Mutations in a minibinder against a cytoplasmic protein from Carnobacterium

A leucine sits on a loop of this Carnobacterium cytoplasmic protein, a hydrophobic landmark in a site rich in arginine and lysine. Facing it is a helical minibinder of 74 residues. All structures here, and all judgments of whether a mutation strengthens, weakens or preserves binding, are computed rather than measured.

Target sequence: MENYVVLLRGINVGKAHQLKMSDLKKILEMLGFQSVKTVLRSGNAVMKGAPQDVNLIATKIEEKLKTIVDFPIPVIVITGETFIQNLEKCSLFKAELQEQKEILIVYKKSAFVTSELVNFNFPNEQWEMIKNCLVIQIYGNQLSSPLLKQLTPYLKKEQATIRNWRTVTKLSGLLIELKT

Starting binder: MTDQEALEQMAEILRMGEQMLAEGKPNEEIKDILYDEVAERLGEVDIDIQELLPEEVDDLVEGDPSLEAFEKQN

Predicted structure:
């Protein structure tokens, strides 16, 4: 049995694209996953299942979601082992947070490549790239971050999704509980 | 909407949450109210930035679990 993290892009934002977390849980259970726990409305879950390619799992979830909603929902699946290892390797995630800083984590299906990021202007912000995971540190509030505004076209193009470090930490904790 | 307007709306929403916590409302009720306020007032914000806003609501209402988790992991 393997542990998995599931991340949905673009649900429950504004009044459009609504999806109940109970329906997400039912879909995951119908696909044969066990011990499904959802976290927050942004579309996060941990679960157990047979060893499979994570992109195949993502495709199965995406196809099942089409049967209950009328809009596409990109899905990213990461093994629990890879999810935790990426954070353990990340120096930014281990760094003590200063009051004016936030750590955000971007996920996408394909690996990040340095050439995709060289033109972003990060004068006072840092980032670290680990395969499918881009960890960024921003100053101030996410609602006024020039970095995030520069990134949003890229996130749309790559069908990537973003979470704050508090959500990622919650998911890590649930994965640890799932192992026990 | 402007960045300043979005910041002011989010700050007001979080103050509503603080008031409801002080009044002793159940955490799940507070979160549902604040999620609805975020969706209503900040729906013009870019979808990728909007994904982050419910996470701030959860942190306010449940406390900052990342500090506790960080301390336990270190």

That leucine, target Leu143, meets the binder's first and third helices, and helix 3 also lies against the target strand carrying Arg163. Each design mutates the parent, meaning the best binder so far. Residues belong to the binder unless marked as the target's.

1. The Glu51→Lys variant is predicted to bind the target far worse. In the parent, this helix 3 glutamate pairs with target Arg163 and hydrogen-bonds to target Thr161 and the backbone of Gly10 and Ile162. The variant cannot be placed reliably, probably because lysine brings a positive charge to the arginine and cannot accept hydrogen bonds. The parent stays.

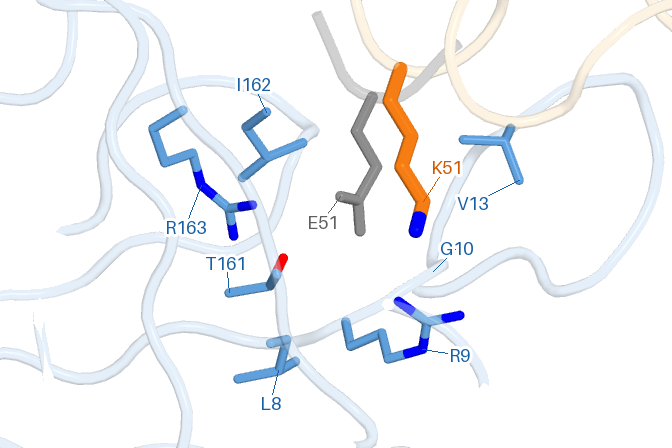
Glu51→Lys laid onto the parent's pose near target Gly10, Thr161, Ile162 and Arg163, with the old side chain gray, the new one orange and target residues blue. In every panel, a dashed line is a polar contact in that particular model; the text counts only contacts that most of the models share.

2. Together, Ala6→Leu, Tyr35→Ile and Asp59→Leu make predicted binding much weaker. In helices 1, 2 and 3 respectively, Ala6 touches target Leu143, Tyr35 rests on target Arg41, and Asp59 forms a salt bridge with target Arg166. No convincing complex emerges. Crowding, lost aromatic packing or the missing charge could each contribute, and none of the mutations is kept.

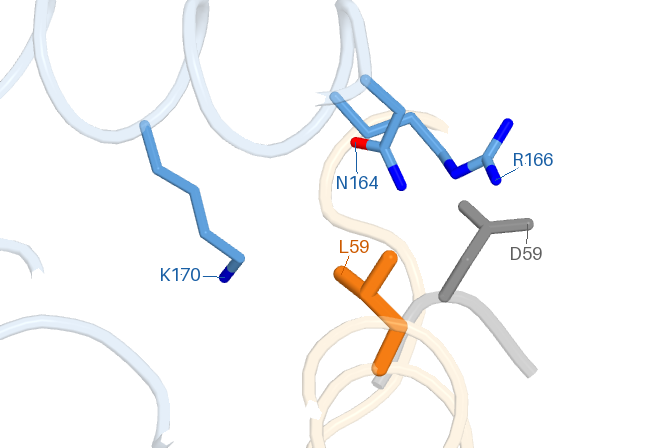
Asp59→Leu with target Asn164, Arg166 and Lys170.

3. The Ala6→Lys, Glu51→Gln and Glu56→Asp substitutions sharply reduce computed affinity. They put a charge beside target Leu143, neutralize the partner of target Arg163, and shorten a helix 3 side chain that hydrogen-bonds to target Gln142. The binder's position becomes uncertain, so the blame cannot be divided, and the parent stands.

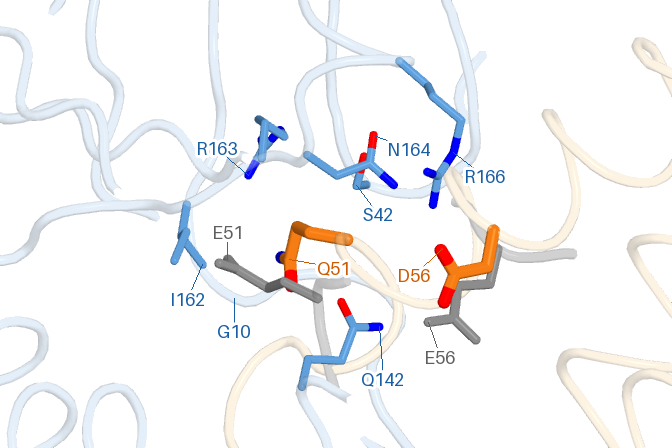
Glu51→Gln and Glu56→Asp laid onto the parent's pose, with target Gly10, Gln142, Arg163 and Arg166.

4. The Leu7→Gln variant is expected to bind far less well. From helix 1, Leu7 lies against target Asn141 and Leu143. Glutamine yields no dependable arrangement to inspect, but a polar amide is plausibly a poor cover for the target's leucine. Leu7 stays.

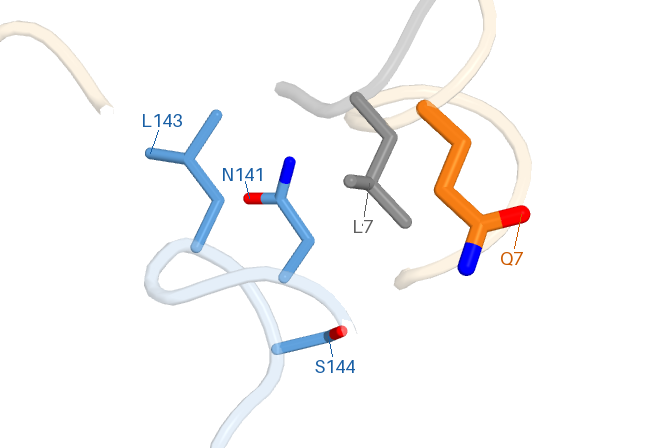
Leu7→Gln superimposed on the parent's pose, beside target Asn141, Leu143 and Ser144.

5. Glu56→Met makes no real difference to predicted binding. The glutamate hydrogen-bonds to target Gln142 but sits near the like charge of target Glu102, whereas methionine only grazes that glutamine. The lost bond and the relieved repulsion may roughly cancel. The parent is unchanged.

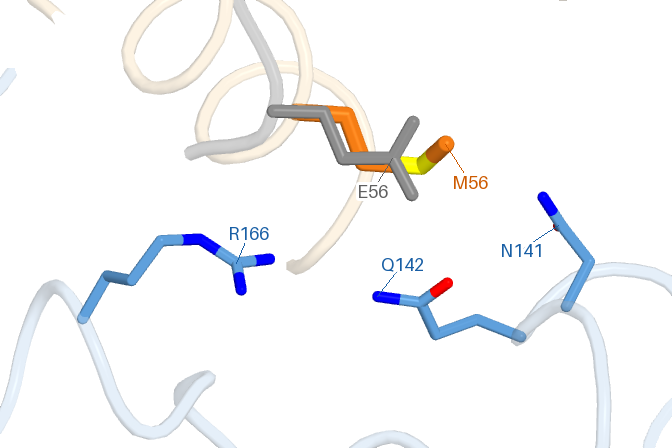
Glu56→Met with target Asn141, Gln142 and Arg166.

6. The Ile47→Glu substitution enhances predicted affinity. At the start of helix 3, isoleucine touches target Gly10 and Val13. Glutamate keeps only the valine contact, and Glu51 loses its backbone bond to target Ile162. These contacts do not explain the gain, though an acid may suit so basic a surface. This design becomes the parent.

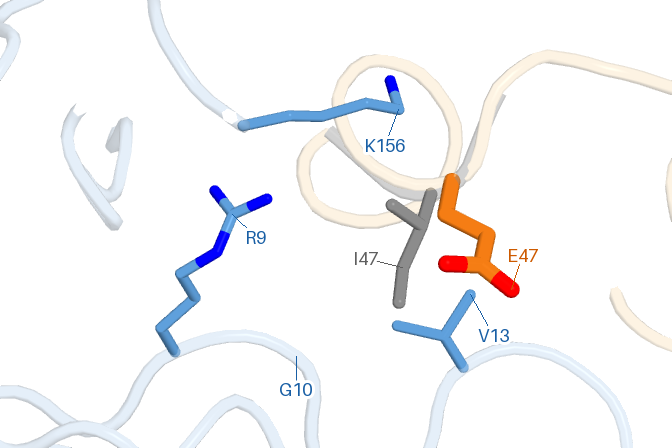
Ile47→Glu with target Arg9, Gly10, Val13 and Lys156.

7. The variant with Asp46→Lys, Pro65→Glu and Leu67→Val binds far worse in the model. In the loop before helix 3, Asp46 pairs with target Lys156; lysine instead reaches the backbone of target Leu143 and comes close to target Lys149. In the following loop, Glu65 gives up proline's packing against target Arg166 and Lys170, while Val67 in helix 4 still touches target Trp165 and adds Arg166. Trading attraction for repulsion at 46 is a plausible cause, though not an isolated one. All are dropped.

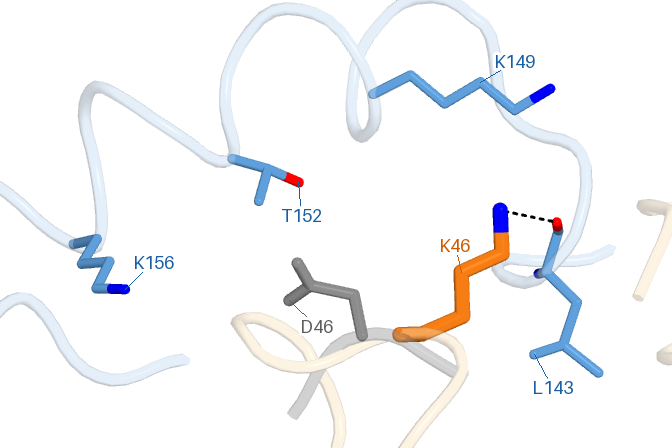
Asp46→Lys with target Leu143, Lys149, Thr152 and Lys156.

8. Leu7→Ile leaves computed binding about the same. Isoleucine covers target Asn141 and Leu143 as leucine does, although Ile49 loses touch with target Gln142. Set beside the glutamine result, this suggests that hydrophobicity matters more here than branching. The parent keeps leucine.

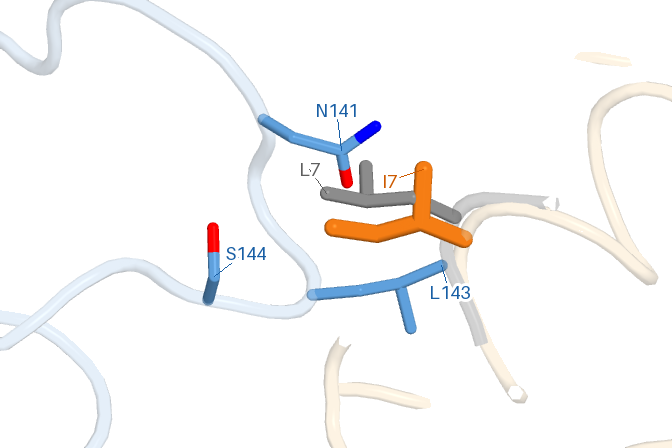
Leu7→Ile with target Asn141, Leu143 and Ser144.

9. The Asp58→Phe, Asp59→Ser and Pro65→Glu substitutions greatly reduce predicted affinity. Late in helix 3, the parent's Asp58 leans on target Leu40 and Asp59 pairs with target Arg166, which Pro65 also touches. The variant has no trustworthy bound position. As in design 2, Asp59 is lost, which makes it a suspect, but again it changes in company. Nothing carries forward.

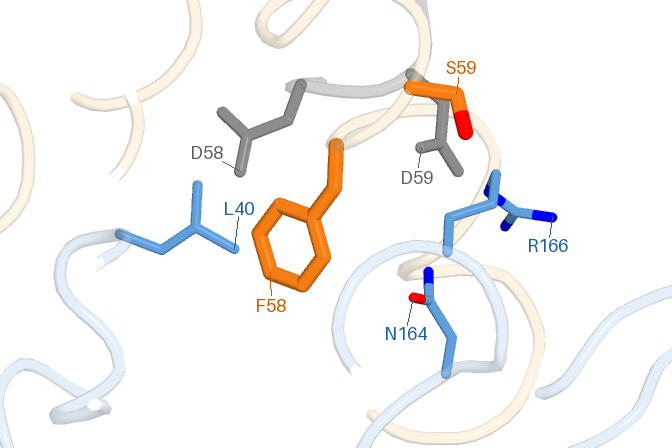
Asp58→Phe and Asp59→Ser laid onto the parent's pose, with target Leu40, Asn164 and Arg166.

10. The Glu55→Met variant is predicted to bind the target better. In the middle of helix 3, glutamate hydrogen-bonds to target Asn164 and Thr167. Methionine gives up those bonds but still lies against target Arg163 and Asn164. Elsewhere, Glu51 gains contact with target Val13, while Leu52 leaves target Asn164 and Asp64 loses its salt bridge to target Arg166. Perhaps an uncharged side chain costs less to bury here. This is the new parent.

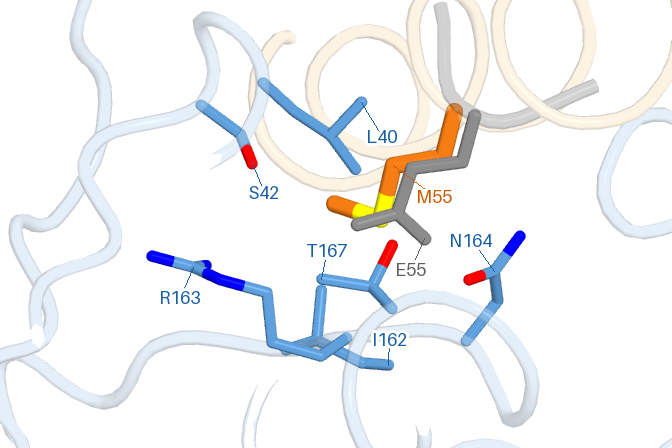
Glu55→Met with target Ser42, Arg163, Asn164 and Thr167.

11. Glu56→Asp makes modelled binding weaker. In this parent, Glu56 hydrogen-bonds to target Asn141 and Gln142. The shorter aspartate holds the glutamine and gains a salt bridge to target Arg166, but lets go of the asparagine, apparently a poor exchange. Glu56 is retained.

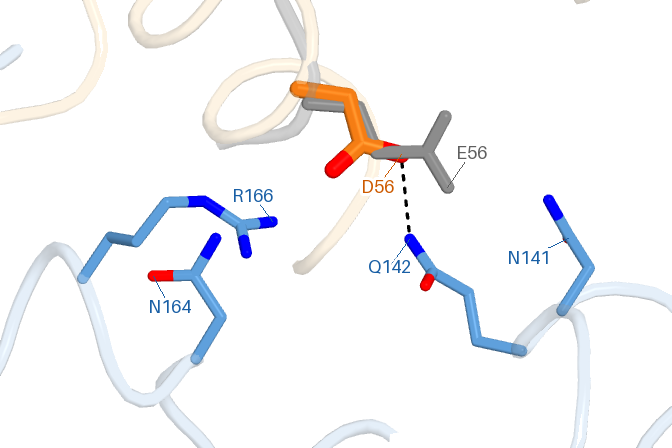
Glu56→Asp with target Asn141, Gln142, Asn164 and Arg166.

12. The Pro54→Leu, Met55→Gln and Pro65→Phe substitutions enhance computed affinity. Where Pro54 only brushes target Asn12, leucine settles against target Val13, and removing a proline may also steady helix 3. Gln55 hydrogen-bonds to the backbone of target Ile162 and Asn164. Phe65 rests on target Arg166, whereas this parent's proline has no lasting contact. Met10 and Ile49 slip off target Leu143. No mutation can take sole credit, and all three enter the parent.

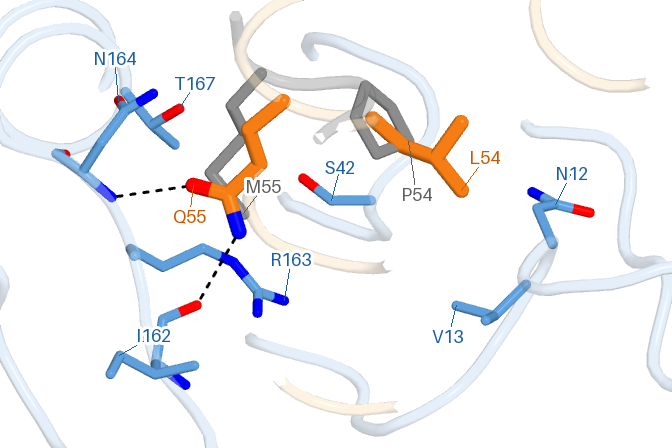
Met55→Gln and Pro54→Leu with target Asn12, Val13, Ile162, Arg163 and Asn164.

13. The variant carrying Lys31→Tyr, Asp48→Lys and Asp64→Trp is expected to bind much worse. In helix 2, tyrosine preserves the contact with target Arg41. Lys48 in helix 3 forfeits salt bridges to target Arg9 and Lys156, bonding instead to the backbone of target Ala160. In the loop, Trp64 replaces a salt bridge to target Lys170 with packing, and Glu51 also loses its pairing with target Arg163. The broken charge pairs probably outweigh the new contacts. The parent stays.

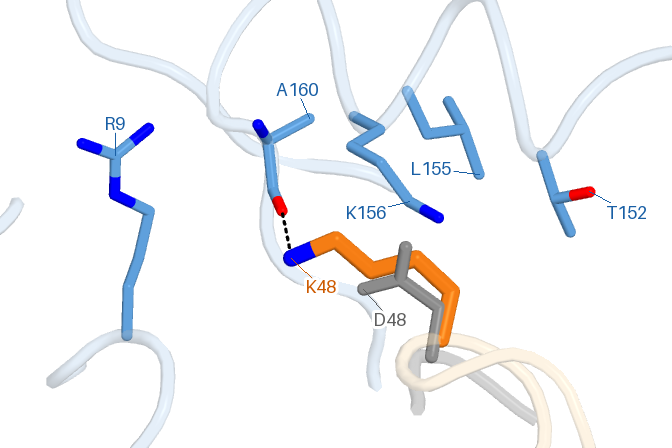
Asp48→Lys with target Arg9, Thr152, Leu155, Lys156 and Ala160.

14. Glu40→Asp leaves predicted binding essentially unchanged. Either acid reaches from helix 2 to form a salt bridge with target Lys15, so length seems unimportant here. The parent keeps Glu40.

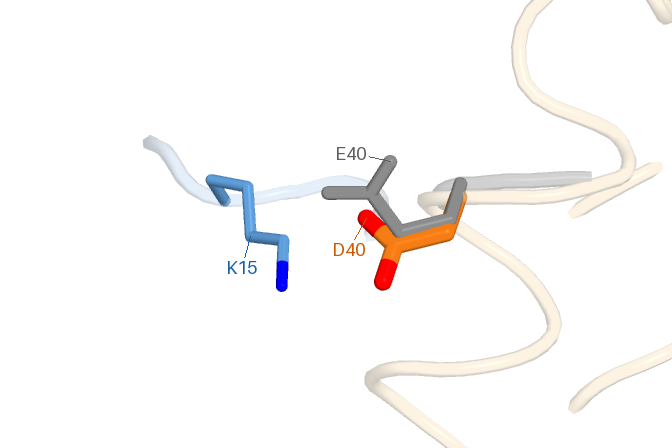
Glu40→Asp with target Lys15.

15. The Gln55→Met substitution is about neutral for computed affinity. Methionine exchanges glutamine's backbone hydrogen bonds for packing across target Ser42, Arg163 and Asn164, and Lys72 picks up a salt bridge to target Glu99. Since either neutral residue serves, the gain in design 12 probably comes from Leu54, Phe65 or both. Gln55 remains.

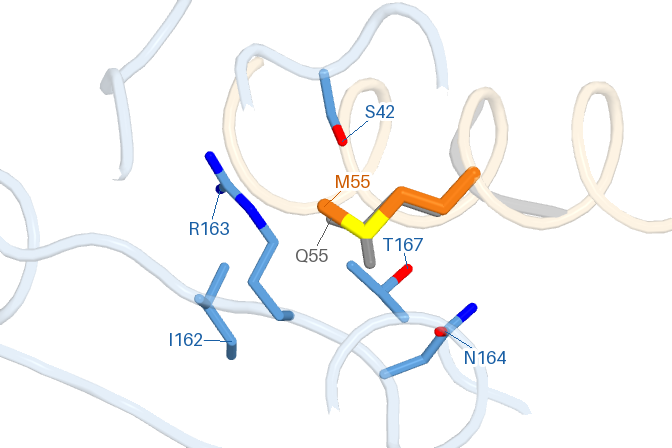
Gln55→Met with target Ser42, Ile162, Arg163 and Asn164.

16. The Tyr35→Asp variant is predicted to bind worse. Tyrosine lies against target Asn12 and Arg41. Aspartate forms a salt bridge with that arginine, but Glu28 loses its own salt bridge and backbone hydrogen bond to it. The new acid seems merely to displace an existing partner while sacrificing the ring's packing. It is not kept.

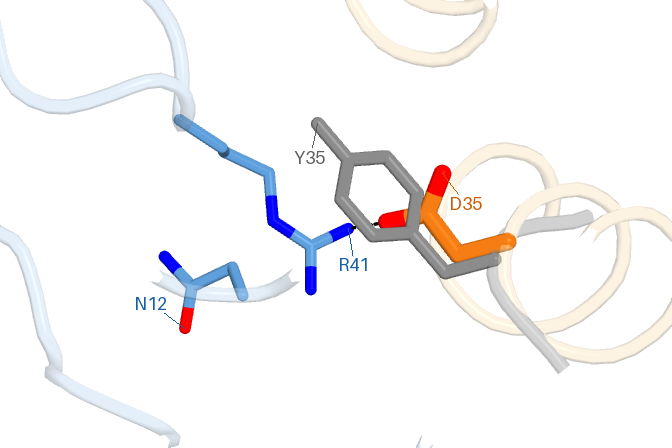
Tyr35→Asp with target Asn12 and Arg41.

17. Leu7→Ile, on the current parent, makes little difference to modelled binding. Contact with target Asn141 and Leu143 again survives. Near the binder's end, Asn74 takes over from Gln73 in bonding to target Asn141, and Lys72 touches target Glu99. Leu7 stays.

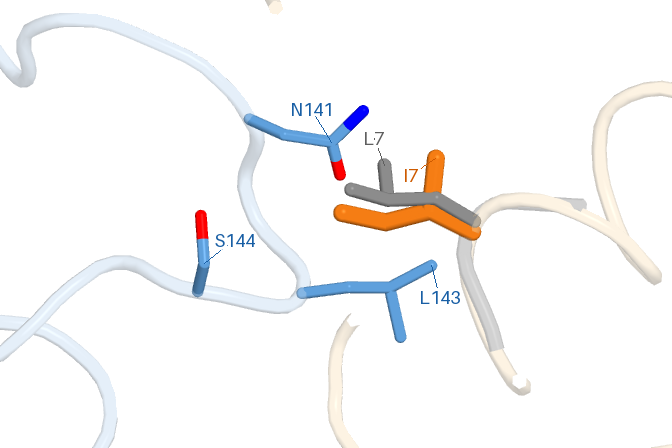
Leu7→Ile beside target Asn141, Leu143 and Ser144.

18. The Glu56→Asp substitution, on the current parent, is roughly neutral for predicted affinity. Aspartate trades the hydrogen bond to target Gln142 for a salt bridge to target Arg166, and remains near target Glu102. Here Glu56 has no bond to target Asn141 to lose, which may explain the difference from design 11. The parent stands.

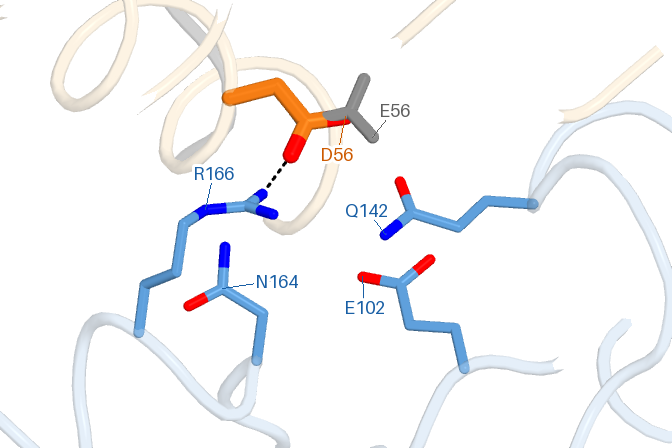
Glu56→Asp with target Glu102, Gln142, Asn164 and Arg166.

The best overall is design 12, which is predicted to bind far better than the start and differs from it by Ile47→Glu, Pro54→Leu, Glu55→Gln and Pro65→Phe.

Final binder: MTDQEALEQMAEILRMGEQMLAEGKPNEEIKDILYDEVAERLGEVDEDIQELLLQEVDDLVEGDFSLEAFEKQN

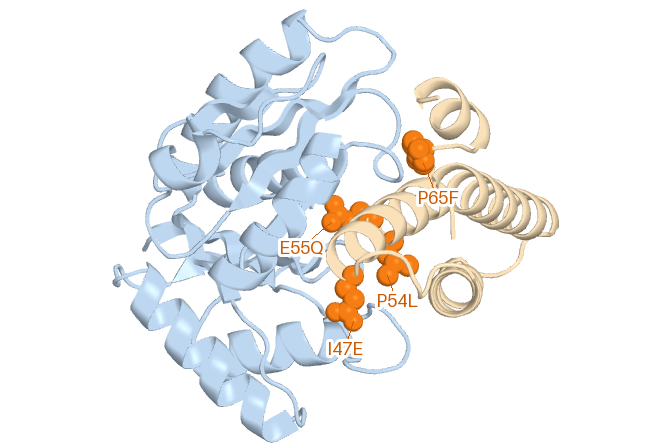
The whole final complex, with the target pale blue, the binder pale orange and side chains that differ from the start as orange spheres.

The predictions favor a binder that meets this target's basic residues with acids, chiefly along helix 3. Glu51 facing target Arg163 has the most direct support. Asp46 and Asp48 by target Lys156, Asp59 by target Arg166 and Asp64 by target Lys170 also look worth keeping, though their evidence comes from combined mutations. Glutamate is preferred to isoleucine at 47, and either acid serves at 40. Position 55 is an exception, doing better with neutral glutamine or methionine, while tolerance at 56 depends on the parent.

Among the charges, the models favor hydrophobic packing: leucine or isoleucine at 7 against target Leu143, tyrosine at 35 against target Arg41, and Leu54 with Phe65 against target Val13 and Arg166 respectively. Ile49, Leu52 and Leu53 cover the target's leucines at the center of the site, but are never varied. The changes to avoid are lysines in place of the paired acids, a polar residue at 7, and a small acid in place of the ring at 35.